The target is a DUF192 domain-containing protein from Cyanophyceae: MTAQAKISGQVINLQVPKTPEQHASGLMYRTELADDQGMLFSFDPPRQVNFWMKNCKISLDMIFLQSDVVQAIAVDVPPCVADPCPMYGSGVPVDQVIEIRGGRTKELGLKVGDRIIIRNENSIIYRG

The starting design is a 75-residue minibinder: MAPLIPEVVPREDLRARVQELLDRGIEAQVVVEDRDGEPVNFWVAEGLTDEDLAEIYGDYDEEDYTVVLYRQEEQ

Co-folded model of the target and the binder:
Amino acid sequence: MTAQAKISGQVINLQVPKTPEQHASGLMYRTELADDQGMLFSFDPPRQVNFWMKNCKISLDMIFLQSDVVQAIAVDVPPCVADPCPMYGSGVPVDQVIEIRGGRTKELGLKVGDRIIIRNENSIIYRG
Amino acid sequence: MAPLIPEVVPREDLRARVQELLDRGIEAQVVVEDRDGEPVNFWVAEGLTDEDLAEIYGDYDEEDYTVVLYRQEEQ
Repeated sequence: MTAQAKISGQVINLQVPKTPEQHASGLMYRTELADDQGMLFSFDPPRQVNFWMKNCKISLDMIFLQSDVVQAIAVDVPPCVADPCPMYGSGVPVDQVIEIRGGRTKELGLKVGDRIIIRNENSIIYRG
Repeated sequence: MAPLIPEVVPREDLRARVQELLDRGIEAQVVVEDRDGEPVNFWVAEGLTDEDLAEIYGDYDEEDYTVVLYRQEEQ
């Protein structure tokens, strides 16, 4: 399953984990992530969430959202190289988290308080 | 990166809960948080020793600190 977010005029294509195993793995072991690629985690009901960088190979940015509004941004979060791994939290309840390549949110000029609309690819268009 | 689910654990239940998660292959960290919810110490749940447990029980009064398991999403 995929989704799209438009951030500062750029379309970011998001993978959406479907299974608990995919959710638990996230972007672990990835050695690259293109400028227009990311991952989307959704939480219903909204809750405070924490993430870790265990088994990640690249730095990532995390965008924490509630009702389409950016609540927090973790910028350029490094891979975890030794146990126990640090955690990176929203600090407030959120309903979605976007992960993209480390540093990308600064390139895009994203700020806390900005609005990001996410659309599921499967619900967008049918020809006919 | 991957999400961790917080689970507040009474101290008398901590060893048993950690063992249950390990038996199911679910990774976790044991975190001691202060009254403000700030982490002040943490351990990998796998390999948690009796000495670690003694520190958690003895050095962190229940009035001032909370033990939270931050675990992977269950299967």

The site comprises target helix residues H23 and A24, strand residues including F41 and F43, and loops around W52 and P84. The binder's N-terminus runs across it, with M1 against target F51, W52, M53, L60, M62, V77 and E99, and with A2 and L4 forming backbone hydrogen bonds to target W52 and N50, respectively. The binder's second, third and fourth strands cover the target loops. All structures and binding outcomes here are computed predictions, and none comes from an experiment. Each round edits the best design so far, called the parent.

In round 1, should the binder carry P3->H and Y70->L, its predicted affinity will fall. The parent's P3 rests against aromatic target residues F41, F43 and F51, and its Y70 against target N50 and M87. The variant cannot be placed reliably, so neither edit can be singled out.

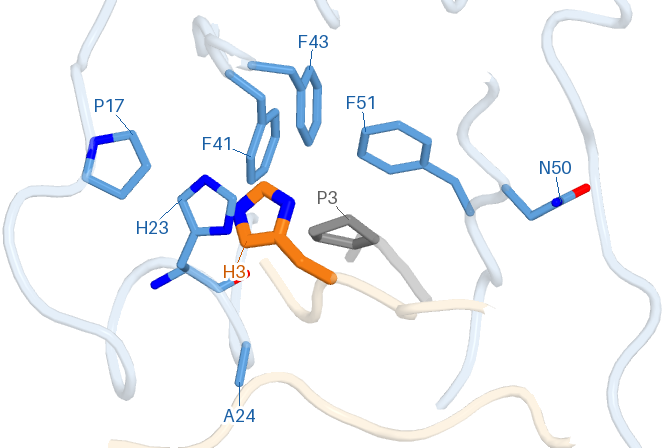
P3->H is overlaid on the parent's pose, with the old side chain gray, the new one orange and target residues, including F41, F43 and F51, blue. Throughout, dashed lines are the polar contacts of just the one model drawn; the description keeps to bonds found in a majority of the models.

In round 2, the binder bearing M1->K and A2->G is predicted to stick far better than the parent. K1 leaves methionine's largely hydrophobic pocket, lies along target M28, W52 and K54, and takes over the backbone bond to W52. G2 bonds to the backbone of target A24, and binder I5 reaches target R47. Glycine's flexibility may permit this arrangement, though the edits are not separated. Both carry forward.

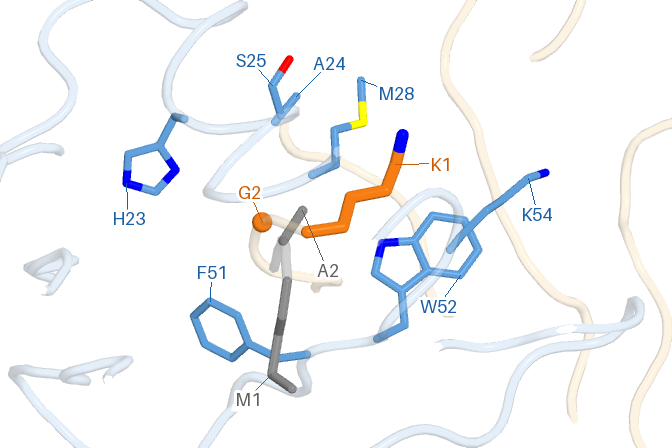
M1->K and A2->G are shown with target A24, M28, W52 and K54.

In round 3, for the Q29->M and Y70->W variant, the computed strength of binding shrinks. On the fourth strand, W70 adds contacts with target Q48 and V49. On the second, M29 still touches target W52 and P84 but lacks glutamine's hydrogen bond to the target C85 backbone, a loss that may outweigh the added packing.

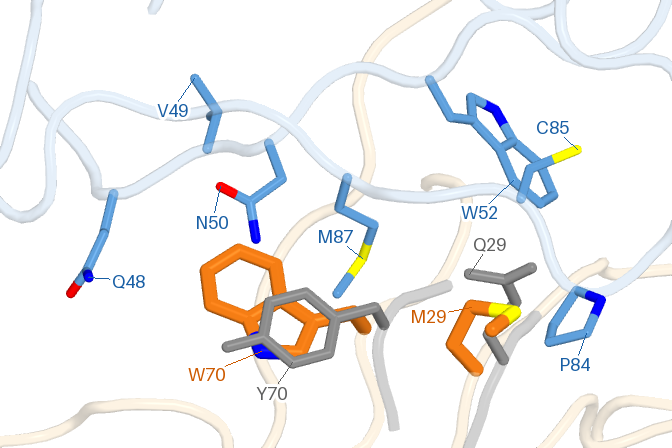
Q29->M and Y70->W are shown with target Q48, V49, W52 and C85.

In round 4, should the binder carry Q29->W, its modelled affinity will fall sharply. No dependable pose emerges. The bulky indole probably cannot reproduce glutamine's fit against target W52 and P84 or its bond to target C85.

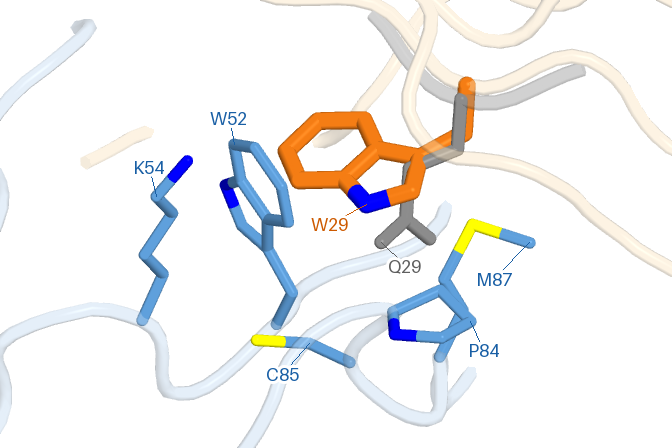
Q29->W is overlaid on the parent's pose near target W52, P84 and C85.

In round 5, the binder bearing K1->V and P6->Y is expected to stick far worse than the parent. V1 shifts toward target L27, C56, L60 and E99, while G2 loses its bond to target A24, suggesting that the hydrophobic residue displaces the terminus. P6 only grazes target Q48, and Y6 finds no lasting partner.

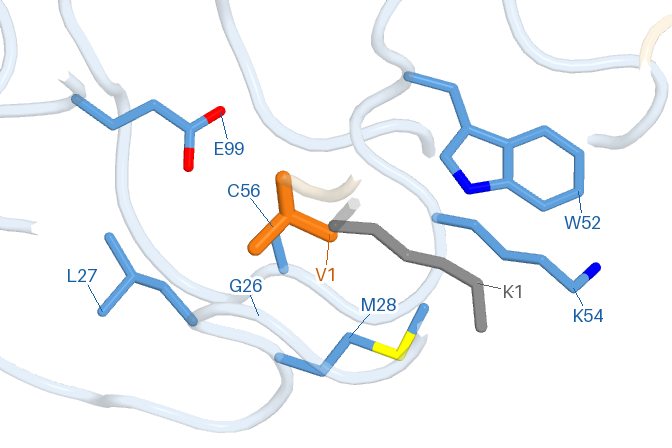
K1->V is shown with target L27, M28, W52, C56 and E99.

In round 6, for the G2->V variant, predicted binding weakens greatly, and the binder's placement becomes uncertain. A branched side chain may crowd the target helix or prevent the backbone shape that lets G2 bond to target A24.

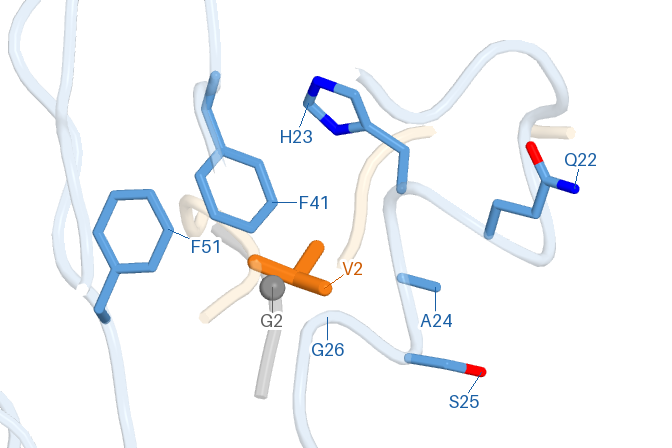
G2->V is overlaid on the parent's pose near target H23, A24 and S25.

In round 7, should the binder carry K1->M and F42->E, its computed affinity will drop steeply. M1 trades target K54 for C56 and E99, and the backbone bonds to target W52 and A24 disappear. On the third strand, E42 keeps target P84 but loses M87, putting a charge against a nonpolar patch. Either change could be costly.

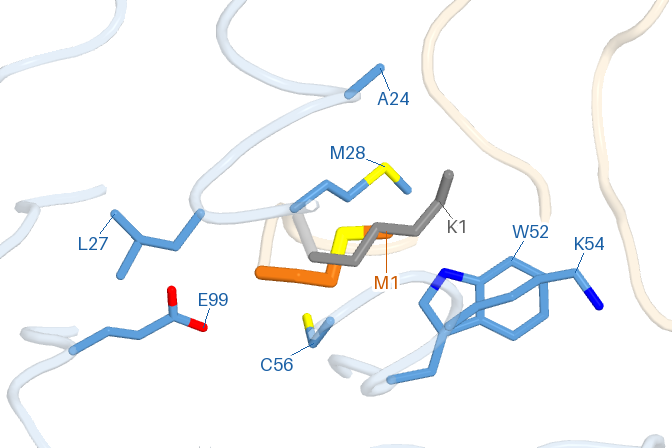
K1->M is shown with target W52, K54, C56 and E99.

In round 8, the binder bearing E27->Q and Y70->W is predicted to stick less well than the parent. Neutral Q27, in a binder loop, touches target K54 but cannot keep the salt bridge. W70 again reaches target Q48 and V49, while K1 moves its backbone bond from target W52 to A24. The lost charge pair is one plausible cause.

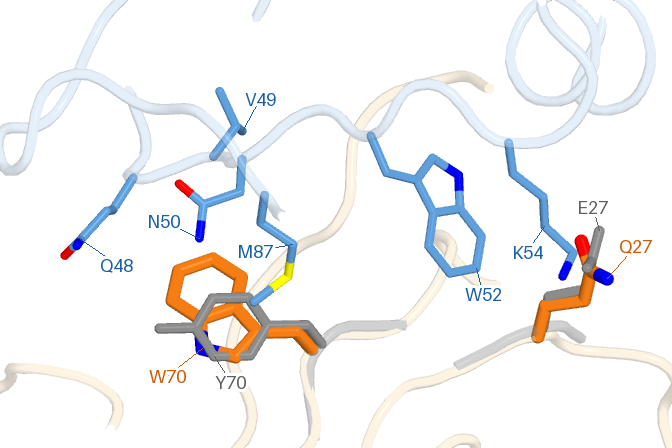
E27->Q and Y70->W are shown with target V49, N50, W52 and K54.

In round 9, for the L4->Y variant, the modelled strength of binding shrinks greatly. L4, on the first strand, fits against target W52 and M87. The variant has no trustworthy pose, but tyrosine may be too large for that space.

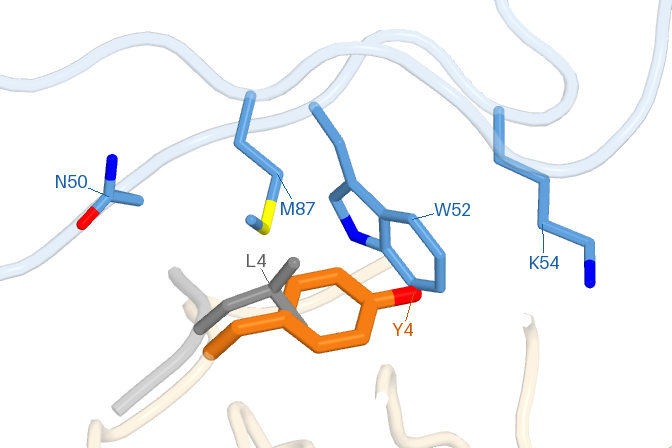
L4->Y is overlaid on the parent's pose near target N50, W52 and M87.

In round 10, should the binder carry L4->D and E27->K, its predicted affinity will fall sharply. Again the pose is unresolved. In the parent's geometry, D4 would bring a charge against target W52 and M87, and K27 would face the like charge of target K54, so both edits are suspect.

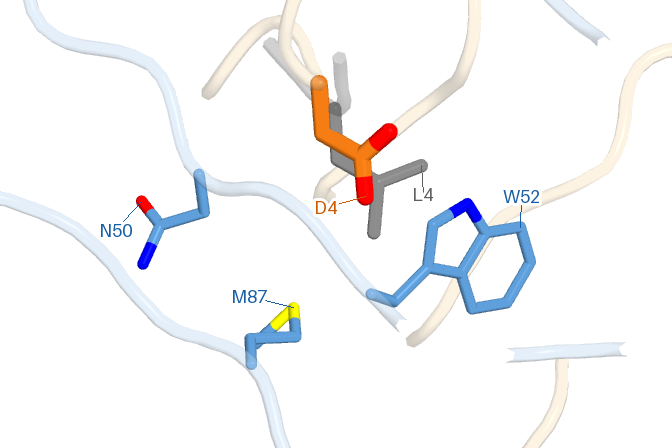
L4->D is overlaid on the parent's pose near target N50, W52 and M87.

In round 11, the binder bearing Y70->W and E73->D is predicted to stick better than the parent. W70 keeps target N50 and M87 and adds V49, while the shorter D73, in the C-terminal loop, touches target H23 without the former hydrogen bond. The broader ring may help now that Q29 and E27 are intact, unlike in rounds 3 and 8, but D73 may also contribute. Both edits carry forward.

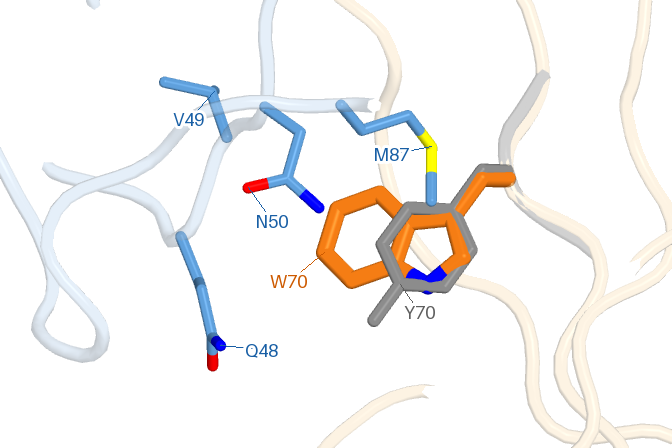
Y70->W is shown with target Q48, V49, N50 and M87.

In round 12, for the L4->M variant, computed binding weakens. M4 retains the backbone bond to target N50 and the packing with target W52 and M87, so the contacts do not explain the loss. Leucine's branched shape may simply fit better.

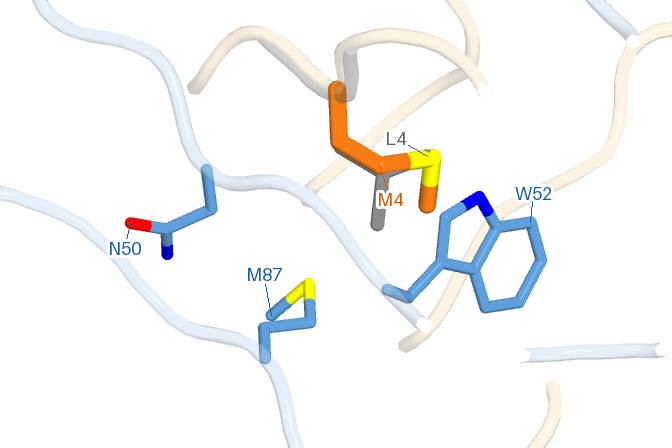
L4->M is shown with target N50, W52 and M87.

In round 13, should the binder carry P3->A and L4->F, its expected affinity will fall steeply. A3 gains target V49 but loses H23 and F41, while F4 keeps leucine's partners. K1 also loses its backbone bond to target W52, suggesting that the altered side-chain sizes reseat the terminus.

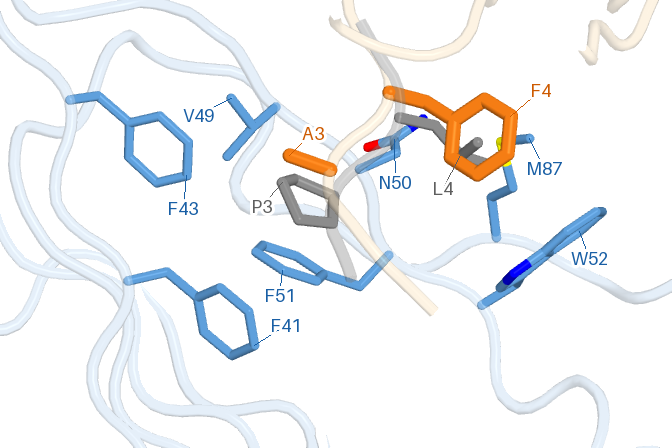
P3->A and L4->F are shown with target F41, F43, F51 and W52.

In round 14, the binder bearing Q29->V and A45->G is predicted to stick far worse than the parent, and it cannot be positioned with confidence. Valine has no side-chain donor for the bond to target C85. A45 has no stable target contact, though glycine there could loosen the binder's loop.

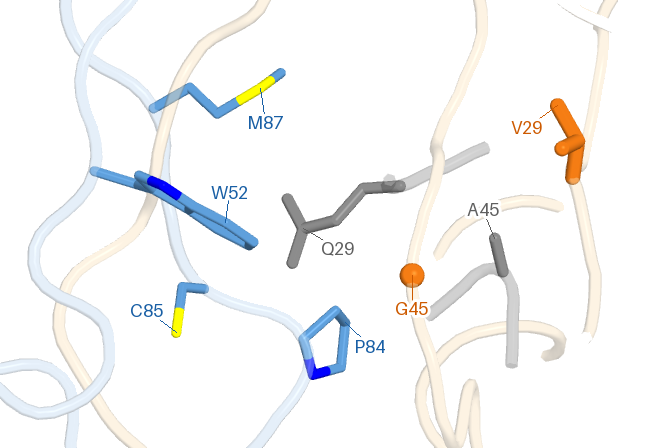
Q29->V and A45->G are overlaid on the parent's pose near target W52, P84 and C85.

In round 15, for the V44->S variant, the predicted strength of binding grows. V44, on the third strand, touches target D83 and P84, whereas S44 touches only D83. A small polar group probably suits this acidic neighbour better, although no new hydrogen bond appears. The edit carries forward.

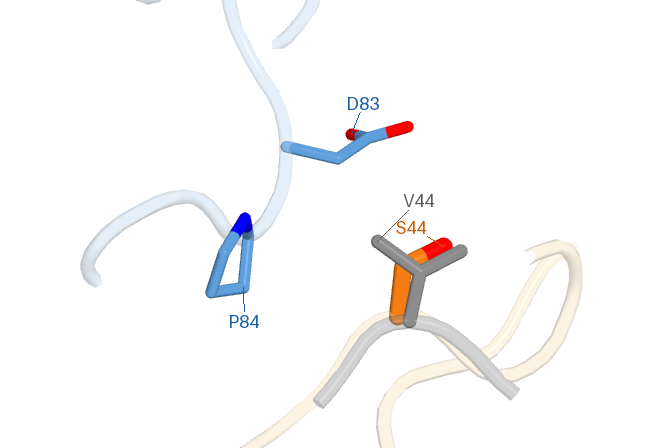
V44->S is shown with target D83 and P84.

In round 16, should the binder carry I5->F and E27->V, its modelled affinity will fall. F5, on the first strand, extends beyond target R47 to F43 and V49, while V27 keeps target W52 but gives up the salt bridge to K54. As in round 8, extra aromatic packing seems not to make up for that charge pair.

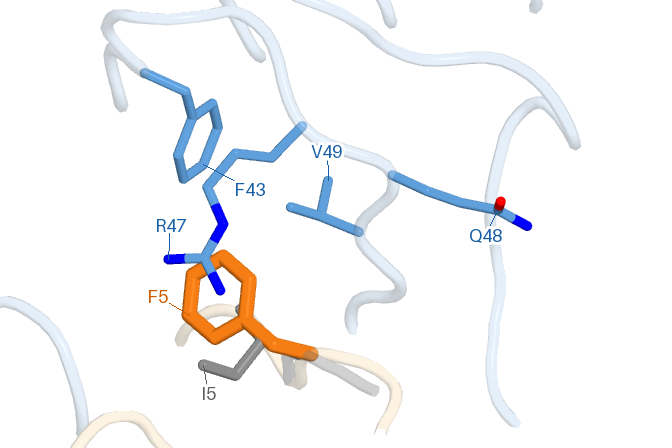
I5->F is shown with target F43, R47, Q48 and V49.

In round 17, the binder bearing P3->I and W43->M is expected to stick far worse than the parent. I3 keeps proline's partners and adds target V49, but the backbone bond to target W52 slips from K1 to G2. Proline's rigidity may hold that register. Binder position 43 only brushes target P84 with either residue, yet its neighbour S44 loses target D83, so the third strand may also shift.

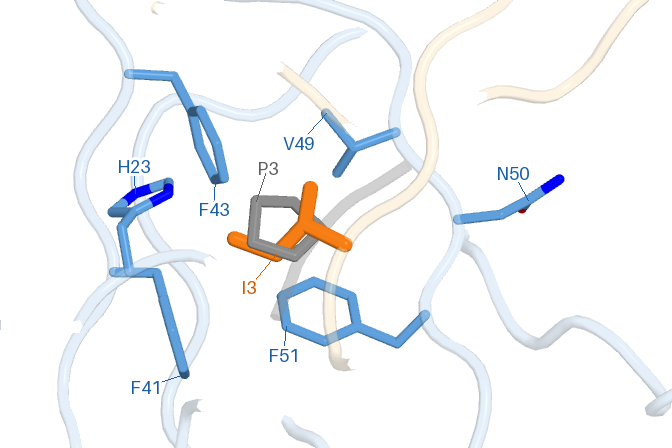
P3->I is shown with target H23, F41, F43, V49 and F51.

In round 18, for the W43->P and W70->Y variant, computed binding weakens greatly. Y70 retains only target M87, losing V49 and N50. Proline may distort the binder's third strand, since the flanking F42 and S44 lose target C85 and D83, respectively.

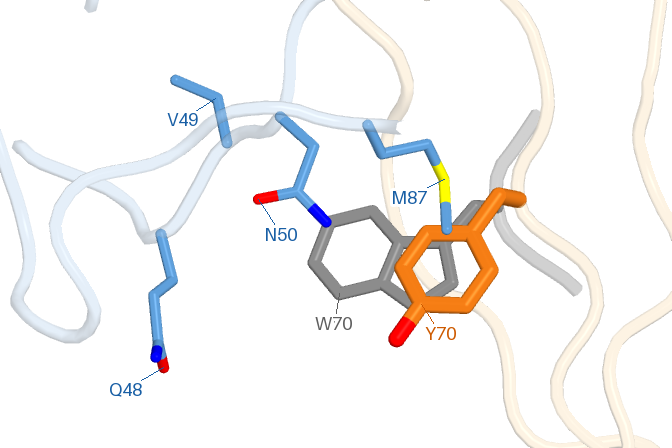
W70->Y is shown with target Q48, V49, N50 and M87.

In round 19, should the binder carry K1->F, its predicted affinity will fall sharply. F1 leaves target S25 and K54 for a patch including L27, F41, C56 and E99, and G2 switches its backbone bond from target A24 to W52. Like valine and methionine, phenylalanine appears to draw the terminus into a less favorable position.

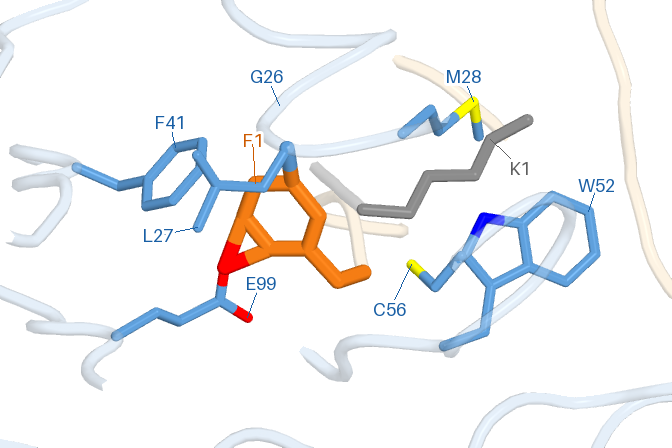
K1->F is shown with target L27, F41, W52, C56 and E99.

The best design is the round 15 variant, which combines M1->K, A2->G, V44->S, Y70->W and E73->D. It has a confidently modelled interface and is predicted to bind far better than the start. Its sequence is: KGPLIPEVVPREDLRARVQELLDRGIEAQVVVEDRDGEPVNFWSAEGLTDEDLAEIYGDYDEEDYTVVLWRQDEQ

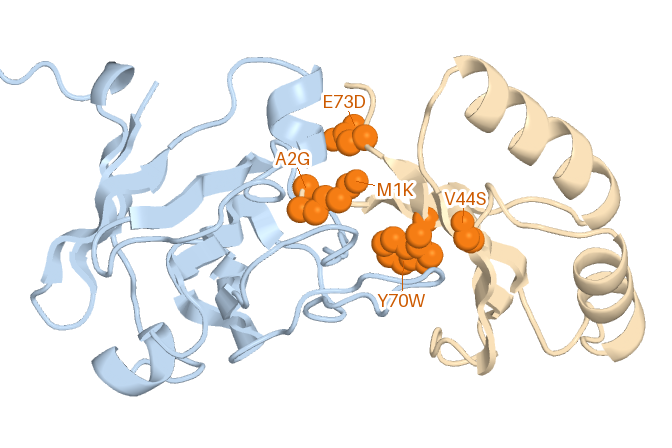
The final complex shows the target in pale blue and the binder in pale orange, with side chains that differ from the start as orange spheres.

The predictions favor a precisely seated N-terminus, with backbone bonds from binder positions 1, 2 and 4 to target W52, A24 and N50. The preferred residues are a long, polar lysine at 1, glycine at 2, proline at 3 against the target's phenylalanines, and leucine at 4 against target W52 and M87. Two polar links accompany them, from E27 to target K54 and from Q29 to the target C85 backbone. Aromatic F42 and W70 cover the target loops, a small polar residue at 44 suits target D83, and D73 forms a salt bridge with target R47. Of the retained edits, only V44->S shows its benefit alone.

The predictions disfavor hydrophobic residues at binder position 1, bulk at 2, replacements for P3 or L4, loss of either polar link, and changes to F42 or W43, although several of these occur only in paired edits. Added contact area tends not to pay when it comes with a displaced terminus or a broken link to target K54 or C85.